# Changing a nanobody's side chains against a bacterial four-helix bundle protein

A phenylalanine sits on a loop near the start of the target, a bacterial four-helix bundle protein. Beside its aromatic ring lies a helical surface that mixes leucines with charged and polar side chains. The binder, a nanobody (VHH), is modelled across both loop and helices.

Target sequence: MTIKTKFDLEERTTEFAKSVIHLCKTLPFSPINERLISQLVGAAGSIGANYREANDALGKKDFLQRMRISRREAKETIHWLELIAEANENKRQEIELLYQEATELKKILSAIINKTEAINQSIS

Starting binder sequence: QLQLVESGGGLVQAGGSLRLSCTASGSVYLMGWFRQGPGKEREFVAVIPVLSGSTYYVDSVKGRFTISRDNAKNTLYLQMNSLKSEDTAVYYCAATRLMEIEIEYWGKGTRVTVSS

Structure prediction before any mutation:
């Protein structure tokens, strides 16, 4: 019996970026937060953008290239979430939820990359 | 441990309305409602990510059910209008710290019976 939400990964990455945007709207405007928000929103949005590009790939090599970029953006997002938590202690609980989701997205993207690479090796 | 406490189930005539409530004891990423009808598997009804507030529904309830949340009370609602006999089920509050993974936390359920 499968009890899951209905989100596919395109929808999941988009919803993650929306959640990041909503958190950032609650943060006080300051030079530190302005810099961190810019970096965080950019990286978070790029996870889904690159995943969607991978889904339009014409071959496995192009697919893997786009997937690796998406995973890199997930790793970067985790970094910015750590820094924005340091700067905004009163939002640590909400940021922790985002950190856990970003970490899960990185793991999912890694699993897809590893599975695709394993298929290539077995075909040889 | 996160606890989910549901209320609001009952017997209602077809075409009627009910409002379900669920209070969570802690922070979660996603809350939602699932239901299990007689002899059926538990199925997705509606979810709401806590931070974004975006709403997502199974097609069979769109336009009739509204999911919402009171952030101050940490309480999830499901407004069910234009109820049909096929909506008869045990409704479960659900929560997780992740977006698309096996549901971590379940309420005990509240029964909704829609009579014709």
């Amino acid at each position: 019996m499968t009890i899951k939400t209905k989100f596919d990964l395109e929808e999941r990455t988009t919803e993650f970026a929306k959640s990041v945007i909503h958190l950032c709207k609650t943060l006080p405007f300051s030079p530190i937060n302005e810099r961190l928000i810019s970096q965080l929103v950019g990286a978070a949005g790029s996870i889904g953008a690159n995943y969607r590009e991978a889904n339009d790939a014409l071959g496995k090599k192009d697919f893997l290239q786009r997937m690796r970029i998406s995973r890199r953006e997930a790793k970067e997002t985790i970094h910015w979430l750590e820094l924005i938590a340091e700067a905004n202690e009163n939002k640590r609980q909400e940021i922790e939820l985002l950190y856990q989701e970003a970490t899960e997205l990185k793991k999912i993207l890694s699993a897809i990359i590893n599975k695709t690479e394993a298929i290539n090796q077995s075909i040889s | 441990q996160l606890q989910l406490v549901e209320s609001g189930g009952g017997l209602v005539q077809a075409g009627g309305s009910l409002r379900l409530s669920c209070t969570a004891s802690g922070s979660v990423y996603l809350m939602g409602w699932f239901r299990q009808g007689p002899g059926k598997e538990r199925e997705f009804v509606a979810v709401i990510p806590v931070l974004s507030g975006s709403t997502y529904y199974v097609d069979s309830v769109k336009g009739r059910f509204t999911i919402s949340r009171d952030n101050a009370k940490n309480t999830l609602y499901l407004q069910m209008n234009s109820l049909k006999s096929e909506d008869t089920a045990v409704y479960y509050c659900a929560a997780t710290r992740l977006m698309e993974i096996e549901i971590e936390y379940w309420g005990k359920g509240t029964r909704v019976t829609v009579s014709s």

All structures and binding outcomes here are computed rather than measured. Numbering runs sequentially along each chain, without an antibody scheme. Each candidate is built on the running best, initially the starting binder, and compared with it.

## Candidate 1: E100W

Binder E100, which rests against target R12, becomes tryptophan. With E100W applied, predicted binding is greatly reduced, and no reliable complex emerges. A bulky, neutral ring is probably a poor substitute for an acid beside arginine. The starting binder remains the running best.

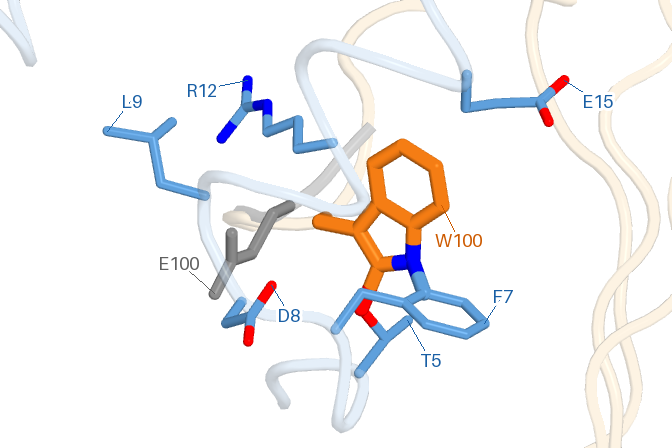
E100W is shown with the old side chain in gray, the new one in orange, and target residues including F7, R12 and E15 in blue. Dashes in these pictures mark polar contacts in a single prediction; the text counts only contacts that most of the models share.

## Candidate 2: Y29N, L30F and R97Y

Binder Y29 hydrogen-bonds to target S19 and lies against target L97 and E101. Binder L30 grazes target T5, and binder R97 meets target L97. Predicted engagement falls sharply with these changes, leaving no dependable placement. Lost packing along the helices may contribute, but no single change can be blamed.

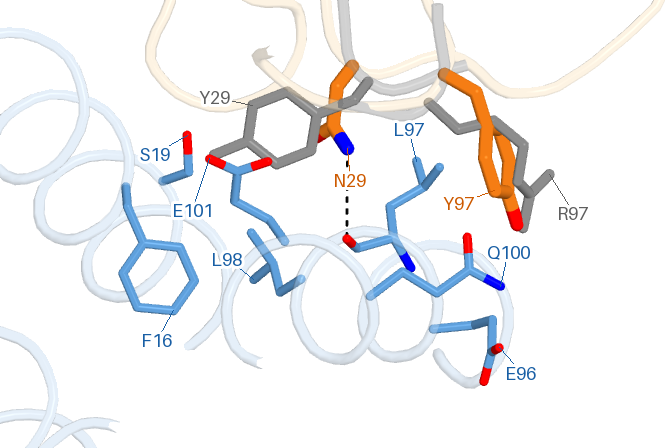
Y29N and R97Y appear near target S19, L97 and E101.

## Candidate 3: L98N, M99K and E102I

Binder L98 contacts target Q100 and E104, while binder E102 only brushes target I3. Binder M99 nestles among target F7, R12 and E15, with a backbone hydrogen bond to target E101. Modelled binding deteriorates severely, and the arrangement becomes uncertain. Making neighbouring hydrophobic residues polar could be the cause, though the effects cannot be separated.

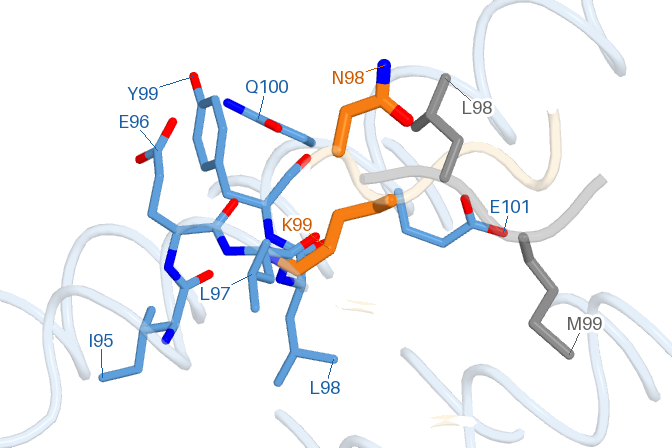
M99K and L98N are overlaid on the earlier design's pose, with target L97, Q100 and E101.

## Candidate 4: I101L

Binder I101, which has no consistent target contact, becomes its isomer leucine. The change boosts predicted affinity. L101 lies against target K4 and F7, and its backbone hydrogen-bonds to that of target T5. Moving the side-chain branch away from the backbone probably lets this segment settle against the target's loop. I101L is carried forward.

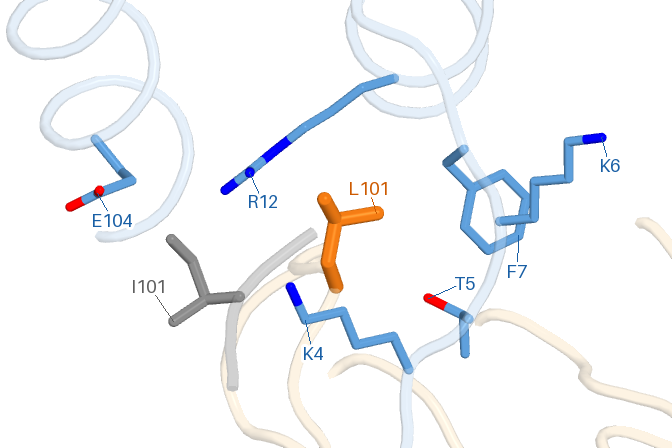
I101L is shown beside target K4, T5, K6 and F7.

## Candidate 5: Y29F

This change removes the hydroxyl from binder Y29, which hydrogen-bonds to target S19 and touches target L97 and E101. With Y29F applied, binding is expected to weaken. F29 contacts target L97, L98 and E101, and binder L30 now reaches target F7, but the bond to S19 is gone. For an aromatic ring here, the extra packing apparently does not repay that loss. Tyrosine stays.

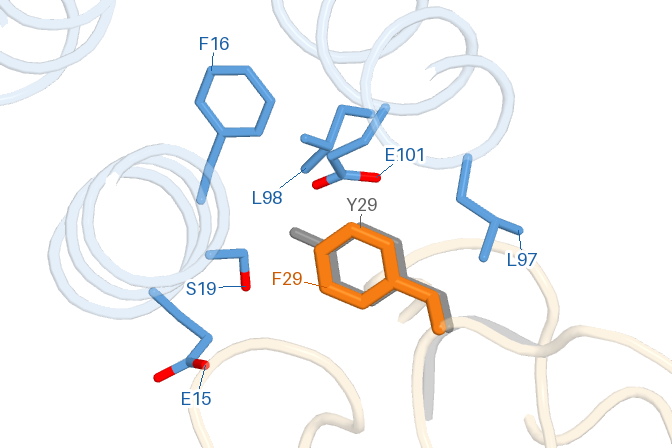
Y29F appears among target S19, L97, L98 and E101.

## Candidate 6: E100L

In the running best, binder E100 only skims target T5 and R12. Leucine's predicted effect on engagement is a large reduction, with no credible bound arrangement. Since so little direct contact is at stake, the acid may matter through its charge or its ease in water.

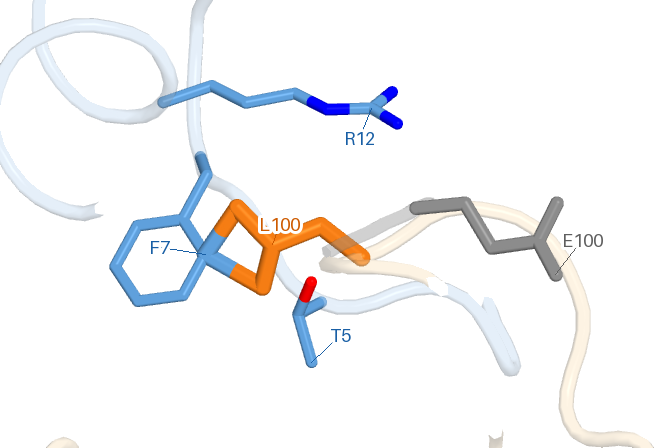
E100L is shown with target T5, F7 and R12.

## Candidate 7: V47T, Y56F and L98Q

Binder V47 and Y56 both touch target F7, and Y56 hydrogen-bonds to target E15. Binder L98 rests on target Q100, E101 and E104. Computed binding deteriorates greatly after these changes, and the binder cannot be placed reliably. The missing hydroxyl, the added polarity at positions 47 and 98, or both could be responsible.

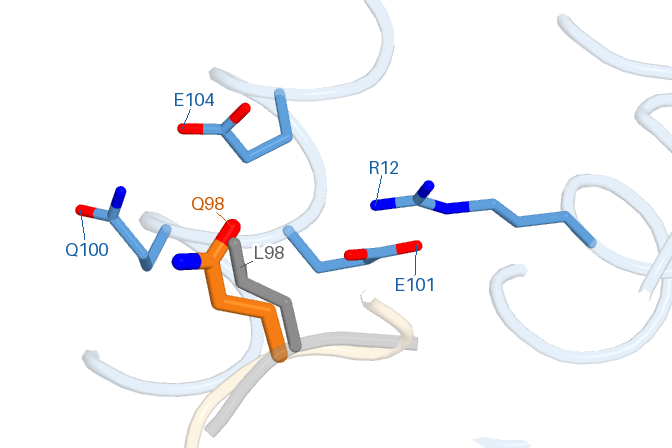
L98Q appears near target Q100, E101 and E104.

## Candidate 8: S54E

Binder S54, a hydrogen-bond partner of target E15, becomes glutamate. The change compromises predicted affinity. E54 forms a salt bridge with target K18, but also presses its negative charge close to E15. Repulsion and the lost hydrogen bond probably outweigh the new attraction, so a charged side chain must be judged against all its neighbours. Serine stays.

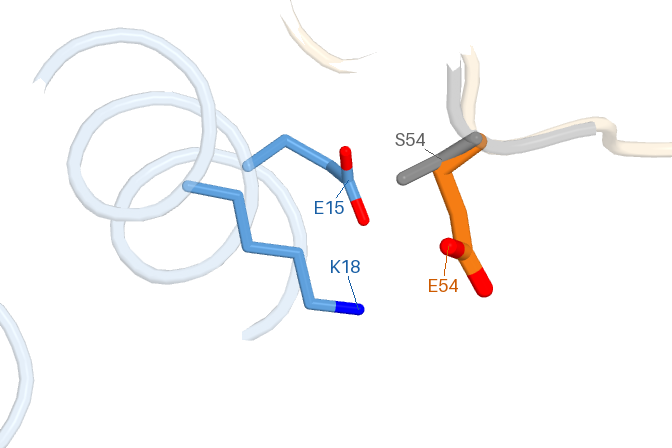
S54E is shown with target E15 and K18.

## Candidate 9: E100D

Binder E100, in marginal contact with target T5 and R12, is shortened by a methylene. With E100D applied, predicted binding is greatly enhanced. D100 still only grazes R12, while binder F34, V47 and E102 lose their contacts with target I3, F7 and T2, respectively.

The contacts do not explain the gain. Aspartate might favor a useful shape of the binder's loop while keeping a negative charge near the arginine. E100D joins I101L in the running best.

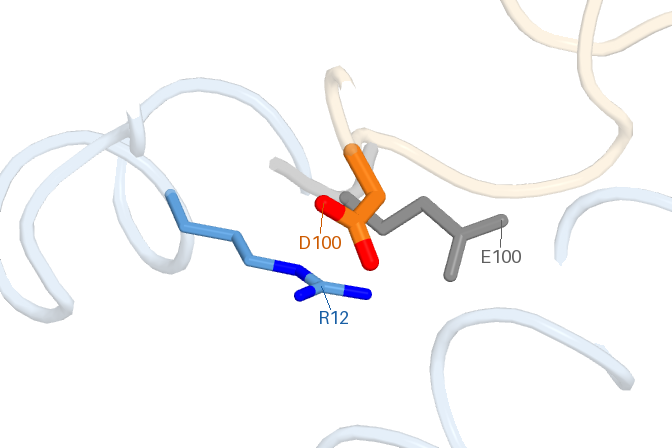
E100D appears beside target R12.

## Candidate 10: L98K

Binder L98, lying against target Q100 and E104, becomes lysine. Modelled engagement is reduced relative to the running best. K98 keeps only the E104 contact, without forming a salt bridge, although binder D100 gains one with target R12. Leucine likely fits the carbon portions of these polar target side chains better, and it is retained.

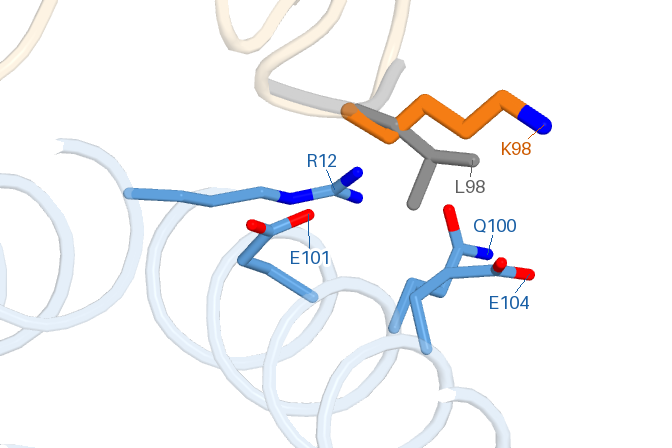
L98K is shown near target R12, Q100 and E104.

## Candidate 11: Y29H

Histidine replaces binder Y29, the partner of target S19, L97 and E101. Predicted binding deteriorates steeply, and no trustworthy complex results. The smaller, more polar ring may neither reach S19 nor suit the nearby leucines.

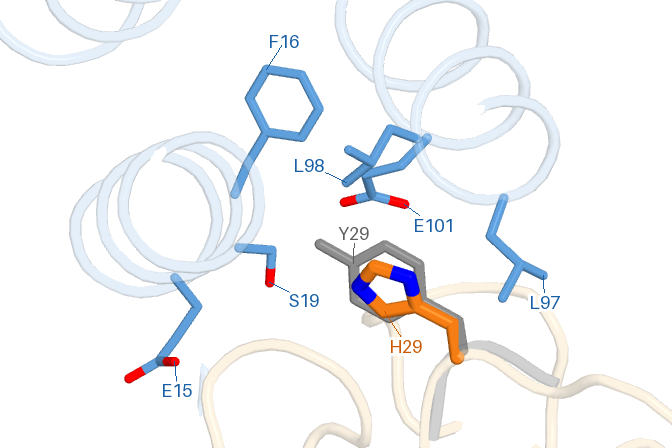
Y29H appears among target S19, L97, L98 and E101.

## Candidate 12: M99F

Binder M99 fits against target F7, R12 and E15, with backbone hydrogen bonds to target R12 and E101. M99F severely compromises predicted affinity. Yet F99 keeps these interactions and adds packing against E101, while binder V47 regains target F7. The contacts alone give no explanation, though a rigid ring may fit less comfortably than flexible methionine.

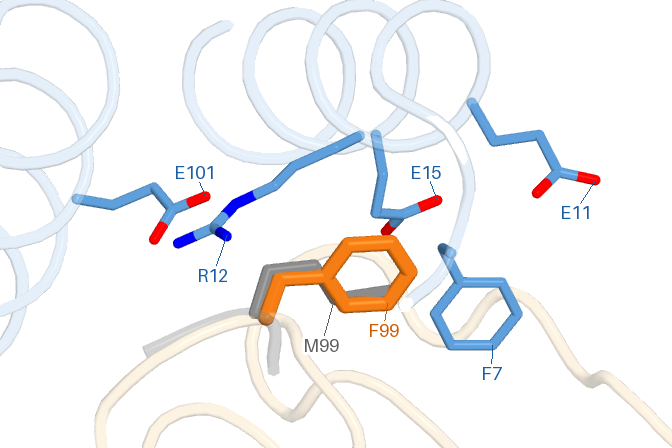
M99F is shown among target F7, R12, E15 and E101.

## Candidate 13: V28T, M99R and L101I

Binder V28 brushes target L97, binder M99 sits among target F7, R12 and E15, and binder L101 touches target T5 and F7. With these changes applied, expected binding is far weaker and the pose is unresolved. Placing arginine near target R12 and undoing I101L are both plausible causes, but neither is isolated here.

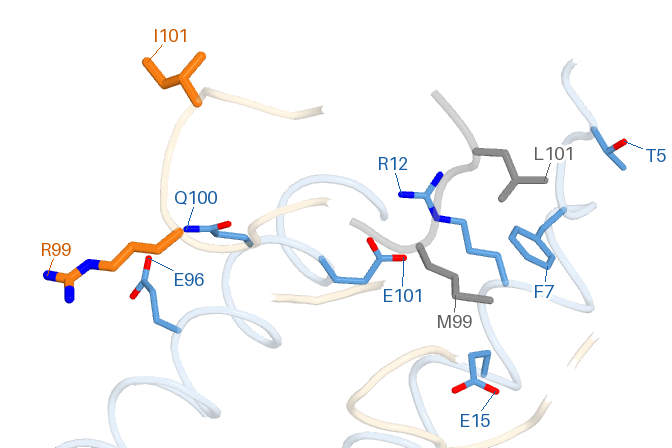
M99R and L101I are overlaid on the earlier design's pose, with target T5, F7, R12 and E15.

## Candidate 14: Y29R, Y56E and L101G

Binder Y29 engages target S19, L97 and E101; binder Y56, target F7 and E15; and binder L101, target T5 and F7. The predicted effect on engagement is a large loss, with no convincing complex. Swapping rings for charges while deleting the leucine side chain probably disrupts several parts of the interface together.

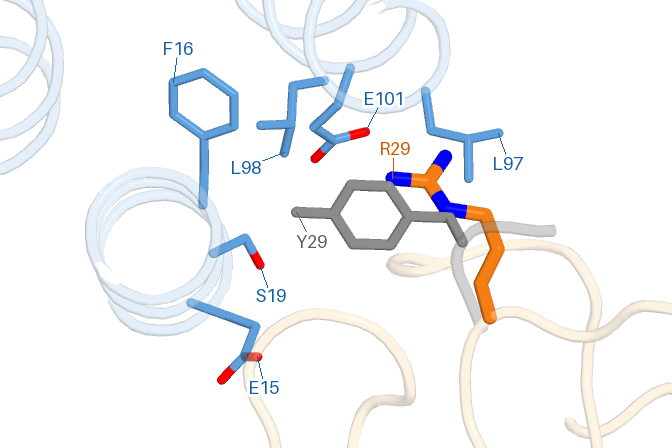
Y29R appears near target S19, L97 and E101.

## Candidate 15: Y56E

Here binder Y56, which leans on target F7 and hydrogen-bonds to target E15, changes alone. Modelled binding deteriorates. E56 makes a salt bridge with target K4 but sits near the like charge of target E11, while binder Y29 picks up target L98. The new contacts seem insufficient to replace tyrosine's ring and hydroxyl, and Y56 stays.

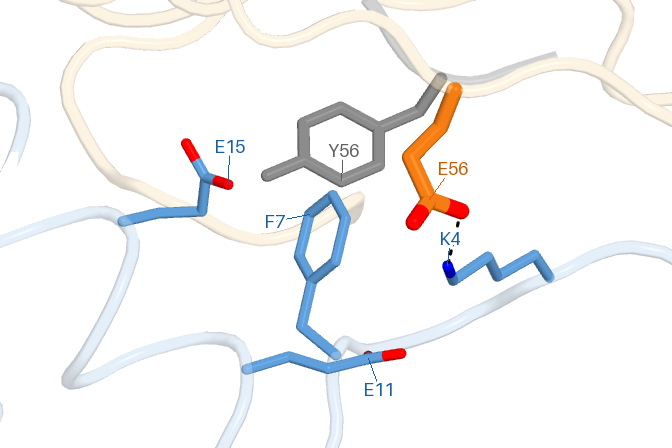
Y56E is shown with target K4, F7, E11 and E15.

## Candidate 16: D100Y

Binder D100, scarcely in contact with target R12, becomes tyrosine. The change heavily compromises predicted affinity and leaves the binding geometry uncertain. As with tryptophan and leucine, a larger, uncharged side chain appears unsuited to this position.

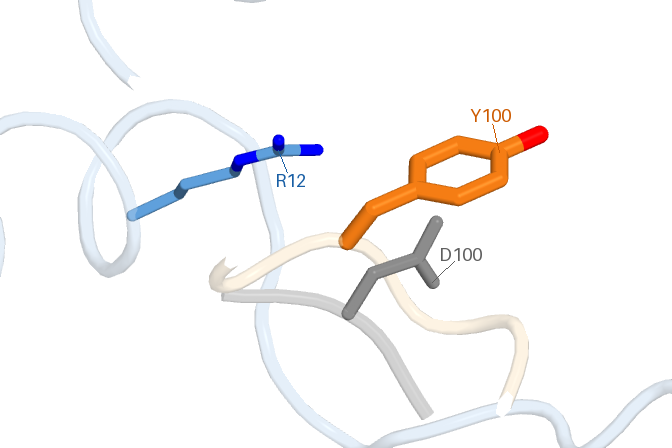
D100Y appears beside target R12.

## Candidate 17: Y29L

Leucine replaces binder Y29, which bonds to target S19 and rests on target L97 and E101. With Y29L applied, predicted binding is roughly maintained. L29 keeps only the E101 contact. Elsewhere, binder M99 gains packing against target E101 and binder D100 forms a salt bridge with target R12, while binder L101 loses target F7.

These shifts may offset one another, and the S19 bond is apparently not essential. With no clear gain, the running best keeps tyrosine.

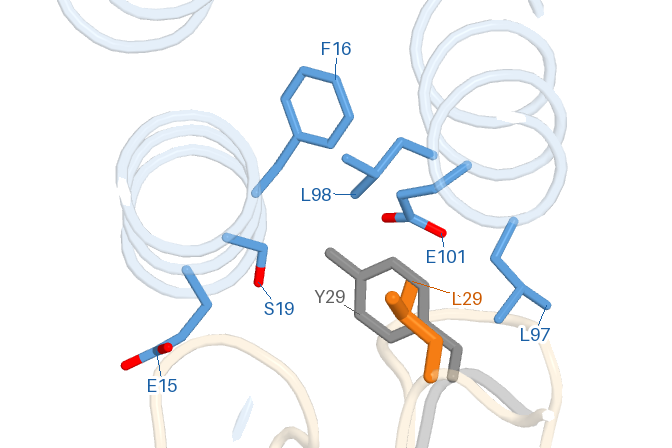
Y29L is shown among target S19, L97, L98 and E101.

## Candidate 18: P49A, L51I and T96S

Binder P49 touches target E15, binder L51 contacts target S19, E94 and L98, and binder T96 has no stable target partner. Predicted engagement improves relative to the running best. A49 and I51 keep the same partners, S96 still has none, and binder Y29 adds target L98. Subtle repacking may be the reason, although no individual change can be credited. All three are carried forward.

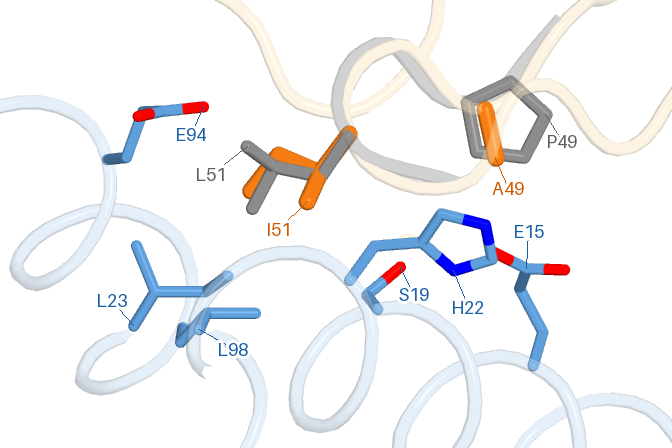
L51I and P49A appear with target E15, S19, E94 and L98.

## Candidate 19: L98G

Glycine removes the side chain with which binder L98 contacts target Q100 and E104. Computed binding deteriorates sharply. G98 merely grazes target E101. Binder F34, V47 and M99 gain packing with target I3, F7 and E101, respectively, while binder F44, I51 and L101 lose target K4, E94 and K6. Lost packing and a more flexible loop probably let the interface shift. Leucine stays.

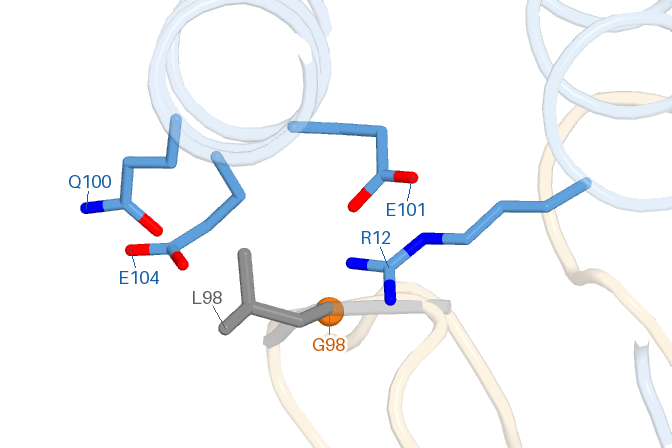
L98G is shown near target Q100, E101 and E104.

## The resulting design

The overall best is candidate 18, carrying P49A, L51I, T96S, E100D and I101L. It is predicted to bind far better than the starting binder, and its interface is modelled with confidence.

Final binder sequence: QLQLVESGGGLVQAGGSLRLSCTASGSVYLMGWFRQGPGKEREFVAVIAVISGSTYYVDSVKGRFTISRDNAKNTLYLQMNSLKSEDTAVYYCAASRLMDLEIEYWGKGTRVTVSS

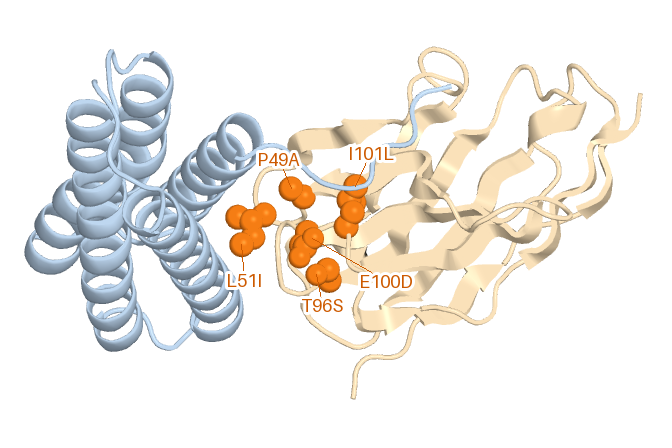
The whole final complex shows the target in pale blue and the binder in pale orange, with side chains that differ from the start as orange spheres.

## What this target wants from a binder

The predictions favor well-fitted hydrophobic side chains at binder positions 98, 99 and 101: leucine against target Q100 and E104, methionine among target F7, R12 and E15, and leucine along the target loop from K4 to F7. Between them, position 100 does best with a short acid, despite making little direct contact.

Around target E15, the favored binder offers neutral hydrogen-bond donors in S52, S54 and Y56, whose ring also meets target F7. At binder position 29, tyrosine links target S19 to target L97, L98 and E101, though leucine fares comparably. Binder I51 covers target S19, E94 and L98, but its advantage is supported only together with A49 and S96.

The predictions argue against glutamate at binder position 54 or 56, phenylalanine or histidine at 29, lysine or glycine at 98, phenylalanine at 99, and large neutral residues at 100. On this surface, they favor keeping a good fit over trading it for a new salt bridge or extra contacts.